# Shaping a nanobody against a DUF4387 domain-containing protein

Let's begin with a glutamate. It sits on a helix of our target, a DUF4387 domain-containing protein, just where the starting nanobody's CDR1 and CDR2 loops converge.

Here is the target: MRLEDLCAVCRSKNAGPFLITLDMIFKDPAAYGVVAAGRLITRELVADRYRIPPDDVVAIEYIDGLNAVKASYKRRVPAGSPGDPDCYGMNQEAPLLDISFPAELFNR

And the starting nanobody: DVQLQESGGGLVQAGGSLRLSCAASGSIFSFIIMGWWRQAPGKEREFVARITSSGSIYLADSVKGRFTISIDSAENTLALQMNRLKPEDTAVYYCFAYSSEFYWGQGTQVTVSS

Predicted complex (target, then binder):
Amino acid sequence: MRLEDLCAVCRSKNAGPFLITLDMIFKDPAAYGVVAAGRLITRELVADRYRIPPDDVVAIEYIDGLNAVKASYKRRVPAGSPGDPDCYGMNQEAPLLDISFPAELFNR
Amino acid sequence: DVQLQESGGGLVQAGGSLRLSCAASGSIFSFIIMGWWRQAPGKEREFVARITSSGSIYLADSVKGRFTISIDSAENTLALQMNRLKPEDTAVYYCFAYSSEFYWGQGTQVTVSS
């Protein structure tokens, strides 16, 4: 089960000039419940997907009332600086979308 | 191909202890997430515990204070120490690991008699 197929919304945005926030809003509360029960989206997983140190992933938040996971990580290039290919921090979600969870976790 | 093999299951009386081990093909330190899920007859798989490559541990509420997850570097295994076992802990225990993909072991049976 790919994260892209589990999420209604998966998007990135700036959180100030030095951070990007990834919002993962799940289509199905039951699918969110499985991922949240194991805390399967971790700092180390996000860091691996984005090829950054785990310490640069500053927060992972599970928001049960919204069926959402929010991840925040340090930008490599500050927003709006000369080397910034995406000054608004949009379109950074692609590395997350390819994460696949075993189908056994959701239904056999 | 990653292969995971559980061991250490068995029959134990309530209040007893068991230690499960999960051996991996290759280095255990190559995994970003490792842990345990369990499945009782007629039920869906239930999360038990996981540990990350940086040592972050998360345990299900039902096993907090009774179960301990660790990596045994000398044995190159993931371990689950299960203390004060209850009949409700009866299940097949599956090792799982993540390195680019998620992998499952074949499972080991734990039976806790009253």

Every structure and binding outcome here is predicted by computer, and none is measured. Numbering runs sequentially along each chain, without an antibody scheme, which makes our glutamate target E44. Each design is made from the best so far, the incumbent, and its changes carry forward only if it comes out ahead.

## F102->S

We first put serine in place of binder F102, a CDR3 residue resting against target F101 and P102. Predicted binding is far weaker, and the nanobody finds no reliable placement. Serine probably cannot cover the nonpolar surface that the ring covers.

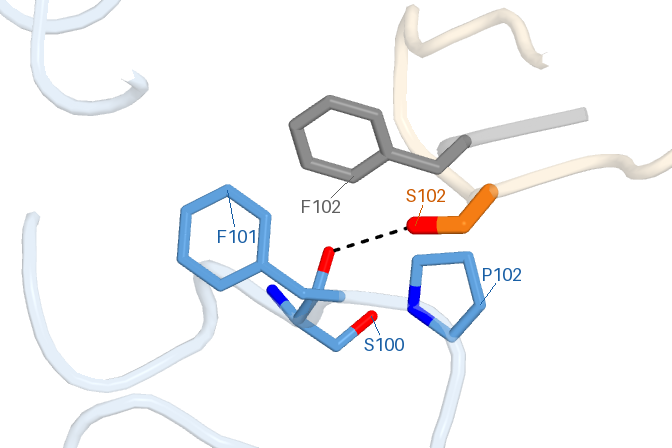
F102->S, with the old side chain in gray, the new in orange, and target S100, F101 and P102 in blue. In every panel, a dashed line is a polar contact in that particular model; the text goes by what most predictions agree on, which may be fewer bonds.

## Y58->W

In CDR2, binder Y58 lies against target G38 and R39, and we make it tryptophan. This design comes out ahead in the prediction and becomes the incumbent. W58 keeps those contacts and hydrogen-bonds to the backbone of target A37, while binder R45 now meets target E104. A broad ring with its own donor seems to suit this helix end.

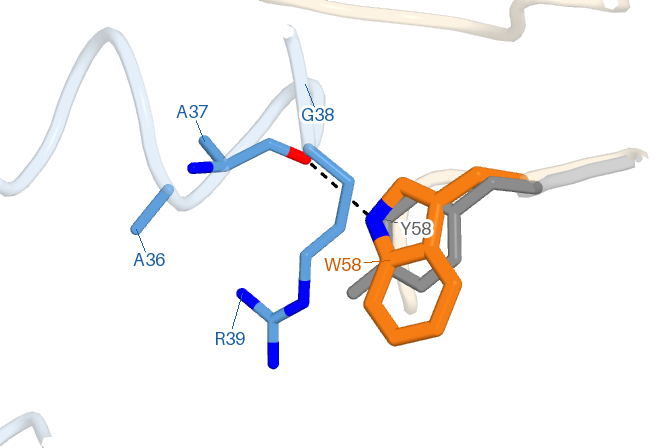
Y58->W beside target A37, G38 and R39.

## W58->D

Now that tryptophan, spanning target A37 to R39, becomes aspartate. Predicted binding is weaker. You might expect a salt bridge with target R39, but D58 only grazes it, and binder R50 loses a hydrogen bond to the backbone of target G38. Aspartate is probably too short to replace the ring.

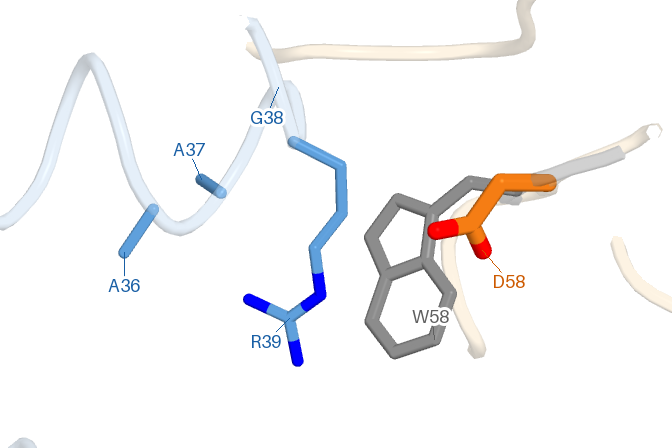
W58->D beside target A37, G38 and R39.

## I33->L and S53->L

Next come two leucines. Binder I33, in CDR1, brushes target L40, T42 and L45, while S53, in CDR2, skims target E44. The pair comes out behind in the prediction. L33 settles against target L40, L53 makes no lasting contact, and the binder's own E44 forms a salt bridge with target R108. These contacts don't explain the loss.

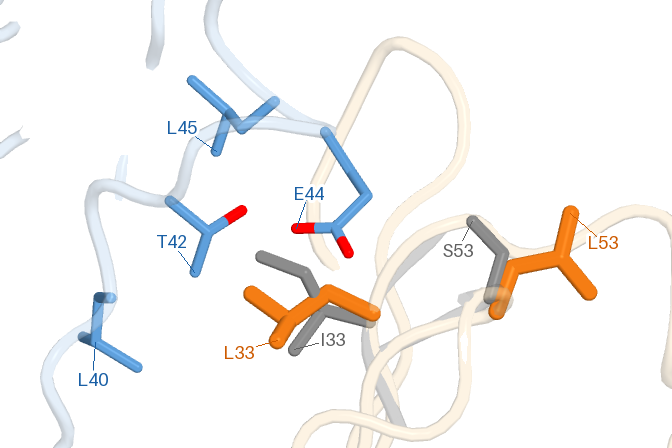
I33->L and S53->L with target L40, T42, E44 and L45.

## I33->P

What about proline alone at binder I33, with its light touch on target L40, T42 and L45? Predicted binding is much weaker. P33 rests on target T42, but binder R50 loses its bond to target G38. Proline restricts the backbone and lacks an amide hydrogen, so it may distort the surrounding structure.

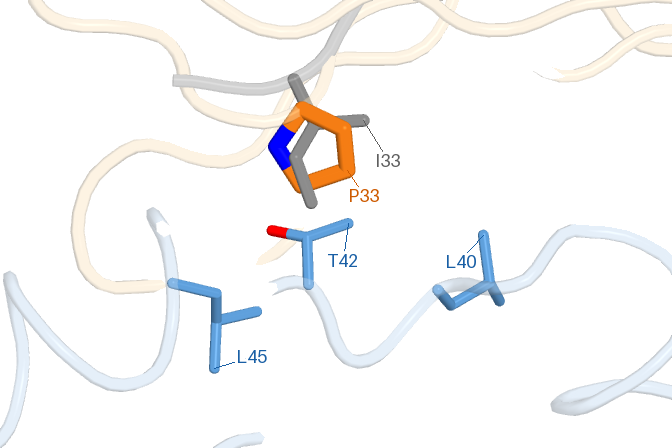
I33->P near target L40, T42 and L45.

## R50->L and Y98->V

Here leucine replaces CDR2's R50, which hydrogen-bonds to the backbone of target G38 and R39, and valine replaces CDR3's Y98, which leans on target L45. The design falls far behind in the prediction, with no dependable bound arrangement. Leucine's side chain cannot donate those bonds, a plausible cause, though valine may contribute too.

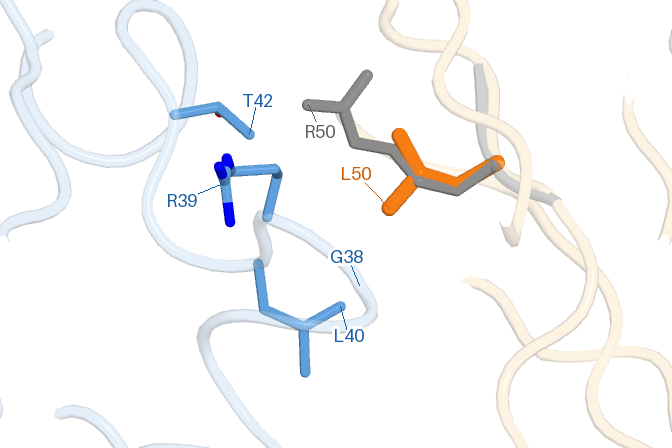
R50->L laid onto the earlier design's pose, near target G38, R39, L40 and T42.

## Y98->M and S100->R

Within CDR3, Y98, against target L45, becomes methionine, and binder S100, which has no stable partner, becomes arginine. Predicted binding is stronger, so both join W58 in the incumbent.

M98 lies against target F101. R100 forms a salt bridge with target D98, makes a backbone-to-backbone hydrogen bond with target S100, and rests against target R49 despite their like charges. Binder I32 and I33 also gain packing. The flexible methionine may let the loops settle while arginine reaches the acid, but we can't separate their contributions.

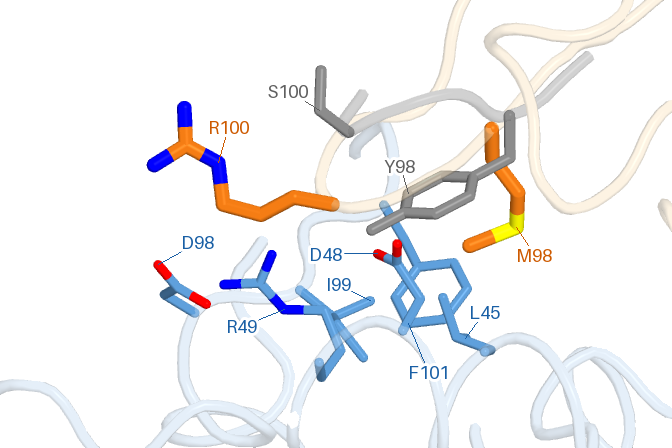
Y98->M and S100->R among target L45, R49, D98 and F101.

## W58->R

Back at binder W58, which covers target G38 and R39 and bonds to A37, we try arginine. It comes out behind in the prediction. R58 preserves both the packing and the hydrogen bond, but brings positive charge close to target R39. Repulsion, loss of the ring, or both could be responsible.

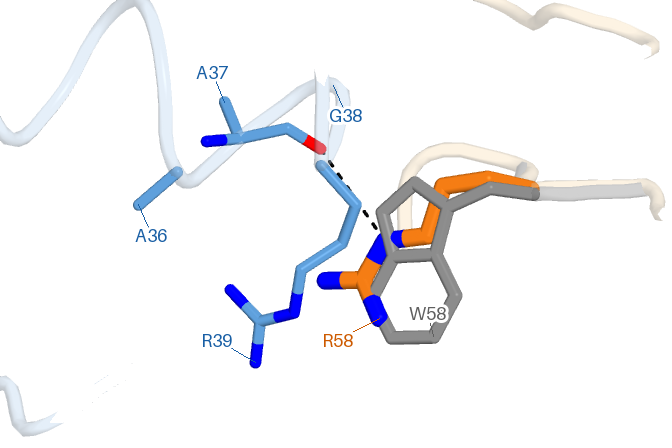
W58->R beside target A37, G38 and R39.

## F102->I

Binder F102, now touching target F101, P102 and L105, becomes isoleucine. Predicted binding is far weaker. I102 contacts target S100, F101 and P102 but misses L105, and binder R100 loses its backbone bond to target S100. Taken with the serine result, this suggests the patch needs a ring's reach and shape as well as nonpolar character.

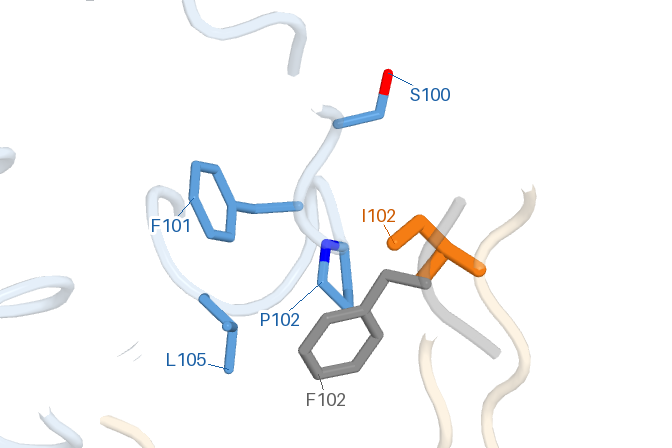
F102->I with target S100, F101, P102 and L105.

## S53->R

Suppose binder S53, just skimming target E44, becomes arginine. The prediction is essentially level, and the incumbent stays. R53 only brushes target D48, so the opposite charges apparently never form a useful pair.

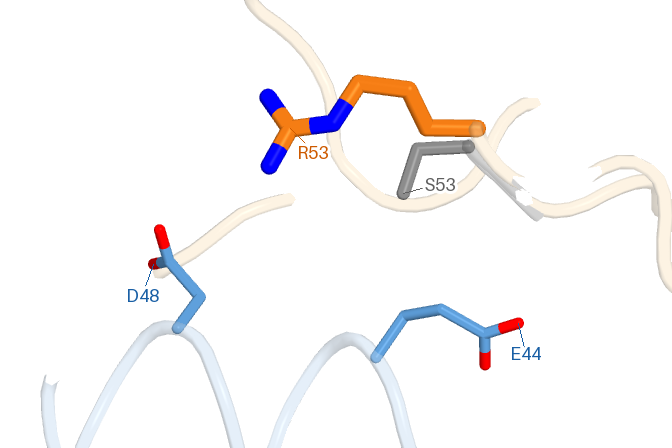
S53->R near target E44 and D48.

## I32->F and S54->P

Phenylalanine now replaces CDR1's I32, which sits on target E44, L45 and D48, and proline replaces CDR2's S54, which hydrogen-bonds to target E44. The prediction puts this design far behind. F32 keeps the same partners, but P54 cannot donate the bond, and binder T52 loses its hold on target T42 and E44. Proline may be bending CDR2, although the bulkier F32 could also displace it.

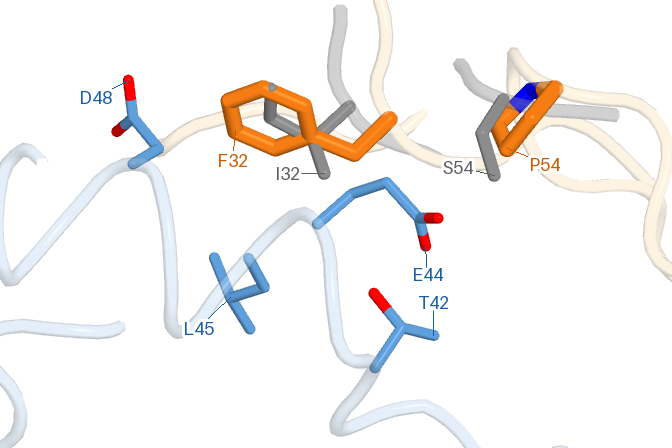
I32->F and S54->P with target T42, E44, L45 and D48.

## S56->N

Further along CDR2, S56 scarcely reaches target E44, and we lengthen it to asparagine. Predicted binding is about the same, so serine stays. Notice that N56 does hydrogen-bond to target E44. An exposed bond may simply repay the cost of displacing water.

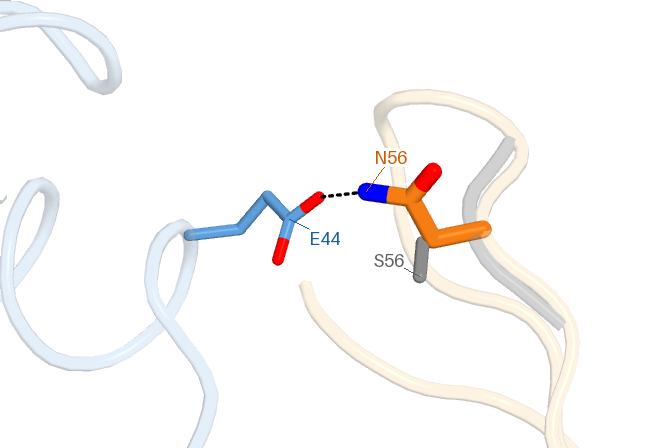
S56->N beside target E44.

## I33->L and M98->Y

Binder I33, now seated on target L40 and T42, becomes leucine, while M98, on target F101, returns to tyrosine. Predicted binding is much weaker. L33 keeps only target L40. Y98 meets target L45 and hydrogen-bonds to target R49, while binder R100 loses its packing against target R49 and D98. Tyrosine may compete with R100 for room, but leucine also appears in an earlier weaker design, so either could matter.

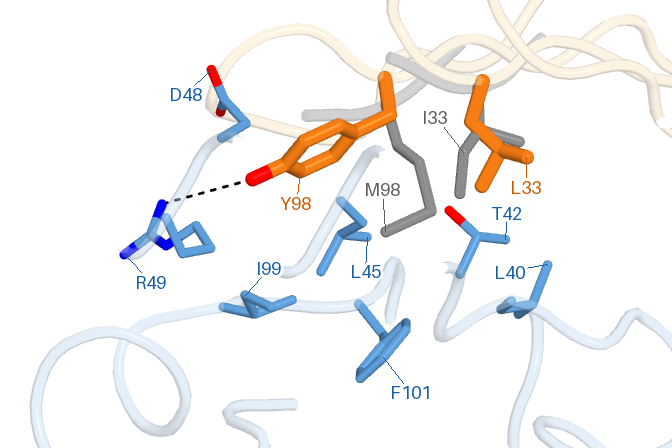
I33->L and M98->Y among target L40, T42, L45, R49 and F101.

## R50->K and F102->E

We exchange binder R50, bonded to the backbone of target G38 and R39, for lysine, and binder F102, on target F101, P102 and L105, for glutamate. This pair lands far behind in the prediction, and no convincing complex emerges. Lysine lacks arginine's forked set of donors, and glutamate brings charge to a nonpolar patch. Either might be enough.

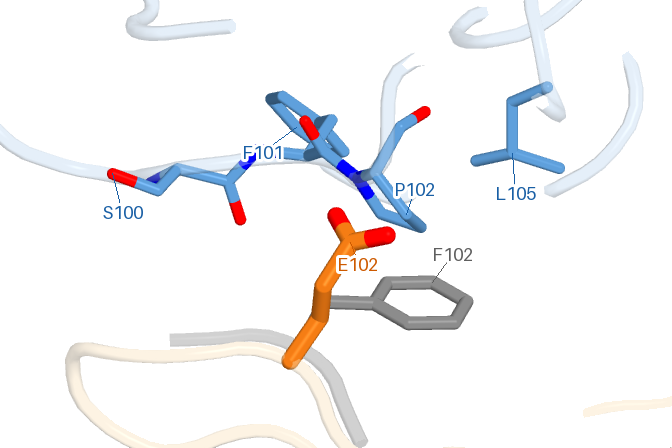
F102->E laid onto the earlier design's pose, near target F101, P102 and L105.

## T52->F

In CDR2, T52 nestles against target T42 and E44, hydrogen-bonding to the latter. With phenylalanine there, predicted binding is far weaker and the nanobody's placement becomes uncertain. The ring removes the hydroxyl and probably overfills a small space.

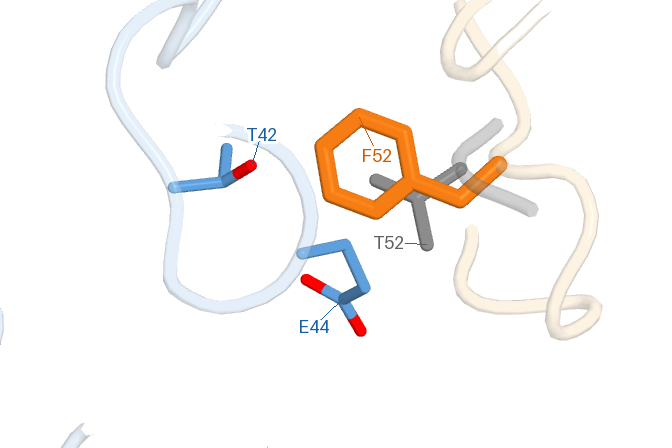
T52->F beside target T42 and E44.

## I33->V and E101->F

Now binder I33, on target L40 and T42, shrinks to valine, and CDR3's E101, grazing target S100, becomes phenylalanine. The design draws level in the prediction, and neither change is kept. V33 loosens its contacts, while the new ring rests on target S100 and binder W104 reaches target E104. The changes may offset each other, or both may matter little.

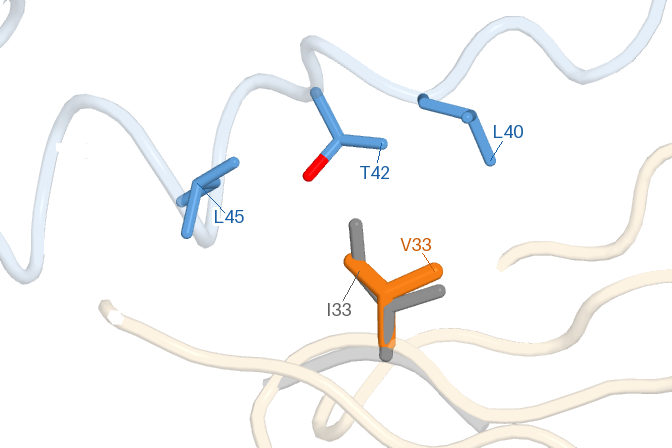
I33->V near target L40, T42 and L45.

## I32->Y and S53->R

Tyrosine replaces binder I32, on target E44, L45 and D48, and arginine again replaces binder S53, at the fringe of target E44. Predicted binding is weaker. Y32 hydrogen-bonds to target D48 but leaves E44, and binder R100 slips off target R49. Since S53->R alone is neutral, tyrosine is the likelier cause, perhaps through its bulk.

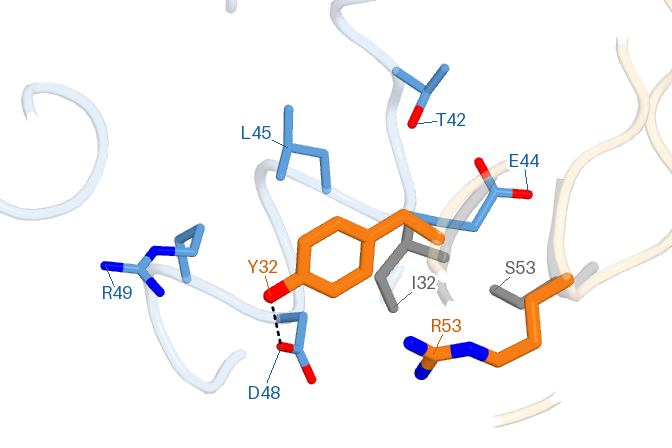
I32->Y and S53->R with target E44, L45, D48 and R49.

## I33->T and S54->L

Binder I33, against target L40 and T42, becomes threonine, and binder S54, bonded to target E44, becomes leucine. Predicted binding hardly moves, leaving the incumbent in place. T33 only skims target T42, while L54 lies against target E44 and P54. The serine's hydrogen bond looks dispensable here, possibly because new packing compensates.

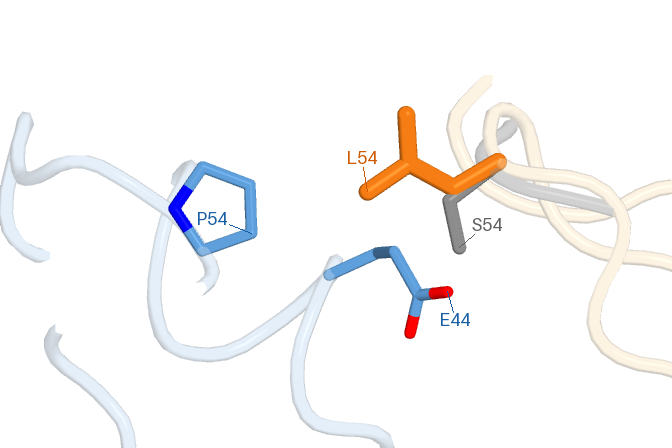
S54->L beside target E44 and P54.

## W58->F and M98->I

We turn binder W58, spanning target A37 to R39, into phenylalanine, and binder M98, on target F101, into isoleucine. The design comes out behind in the prediction. F58 still covers target G38 and R39 but cannot bond to A37, and I98 leaves target F101 for a faint touch on L45. Either loss could account for the result.

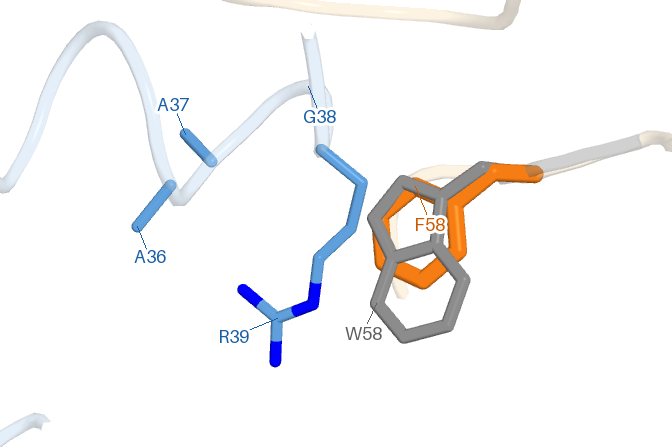
W58->F beside target A37, G38 and R39.

## Y58->W, Y98->M and S100->R together

The best design overall carries these three changes. Its predicted binding is far stronger than the starting nanobody's, and its interface is modelled with confidence.

Here is its sequence: DVQLQESGGGLVQAGGSLRLSCAASGSIFSFIIMGWWRQAPGKEREFVARITSSGSIWLADSVKGRFTISIDSAENTLALQMNRLKPEDTAVYYCFAMSREFYWGQGTQVTVSS

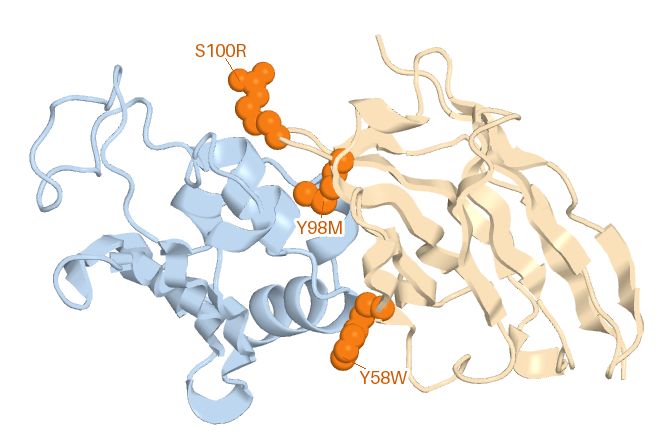
The final complex, with the target pale blue, the binder pale orange, and the side chains changed from the start as orange spheres.

So what does this target want? The predictions favor aromatic rings at two binder positions: phenylalanine at 102, over target F101, P102 and L105, and tryptophan at 58, covering target G38 and R39 while bonding to the A37 backbone. They favor a small hydrogen-bonding residue, threonine, at binder 52 beside target E44. On evidence from paired changes, they also favor binder R50 against the backbone of target G38 and R39, and a flexible M98 together with an R100 that reaches target D98.

Around these, isoleucines at binder 32 and 33 supply compact packing, with valine or threonine tolerated at 33 in the pairs tried. Binder W37, F47, F96 and W104 add nonpolar contacts, though no design tests them.

The predictions argue against removing the ring at binder 102, charge at 58, bulk at 52, proline at 33, and probably rings at 32. And as binder 56 shows, an extra hydrogen bond need not make predicted binding any stronger.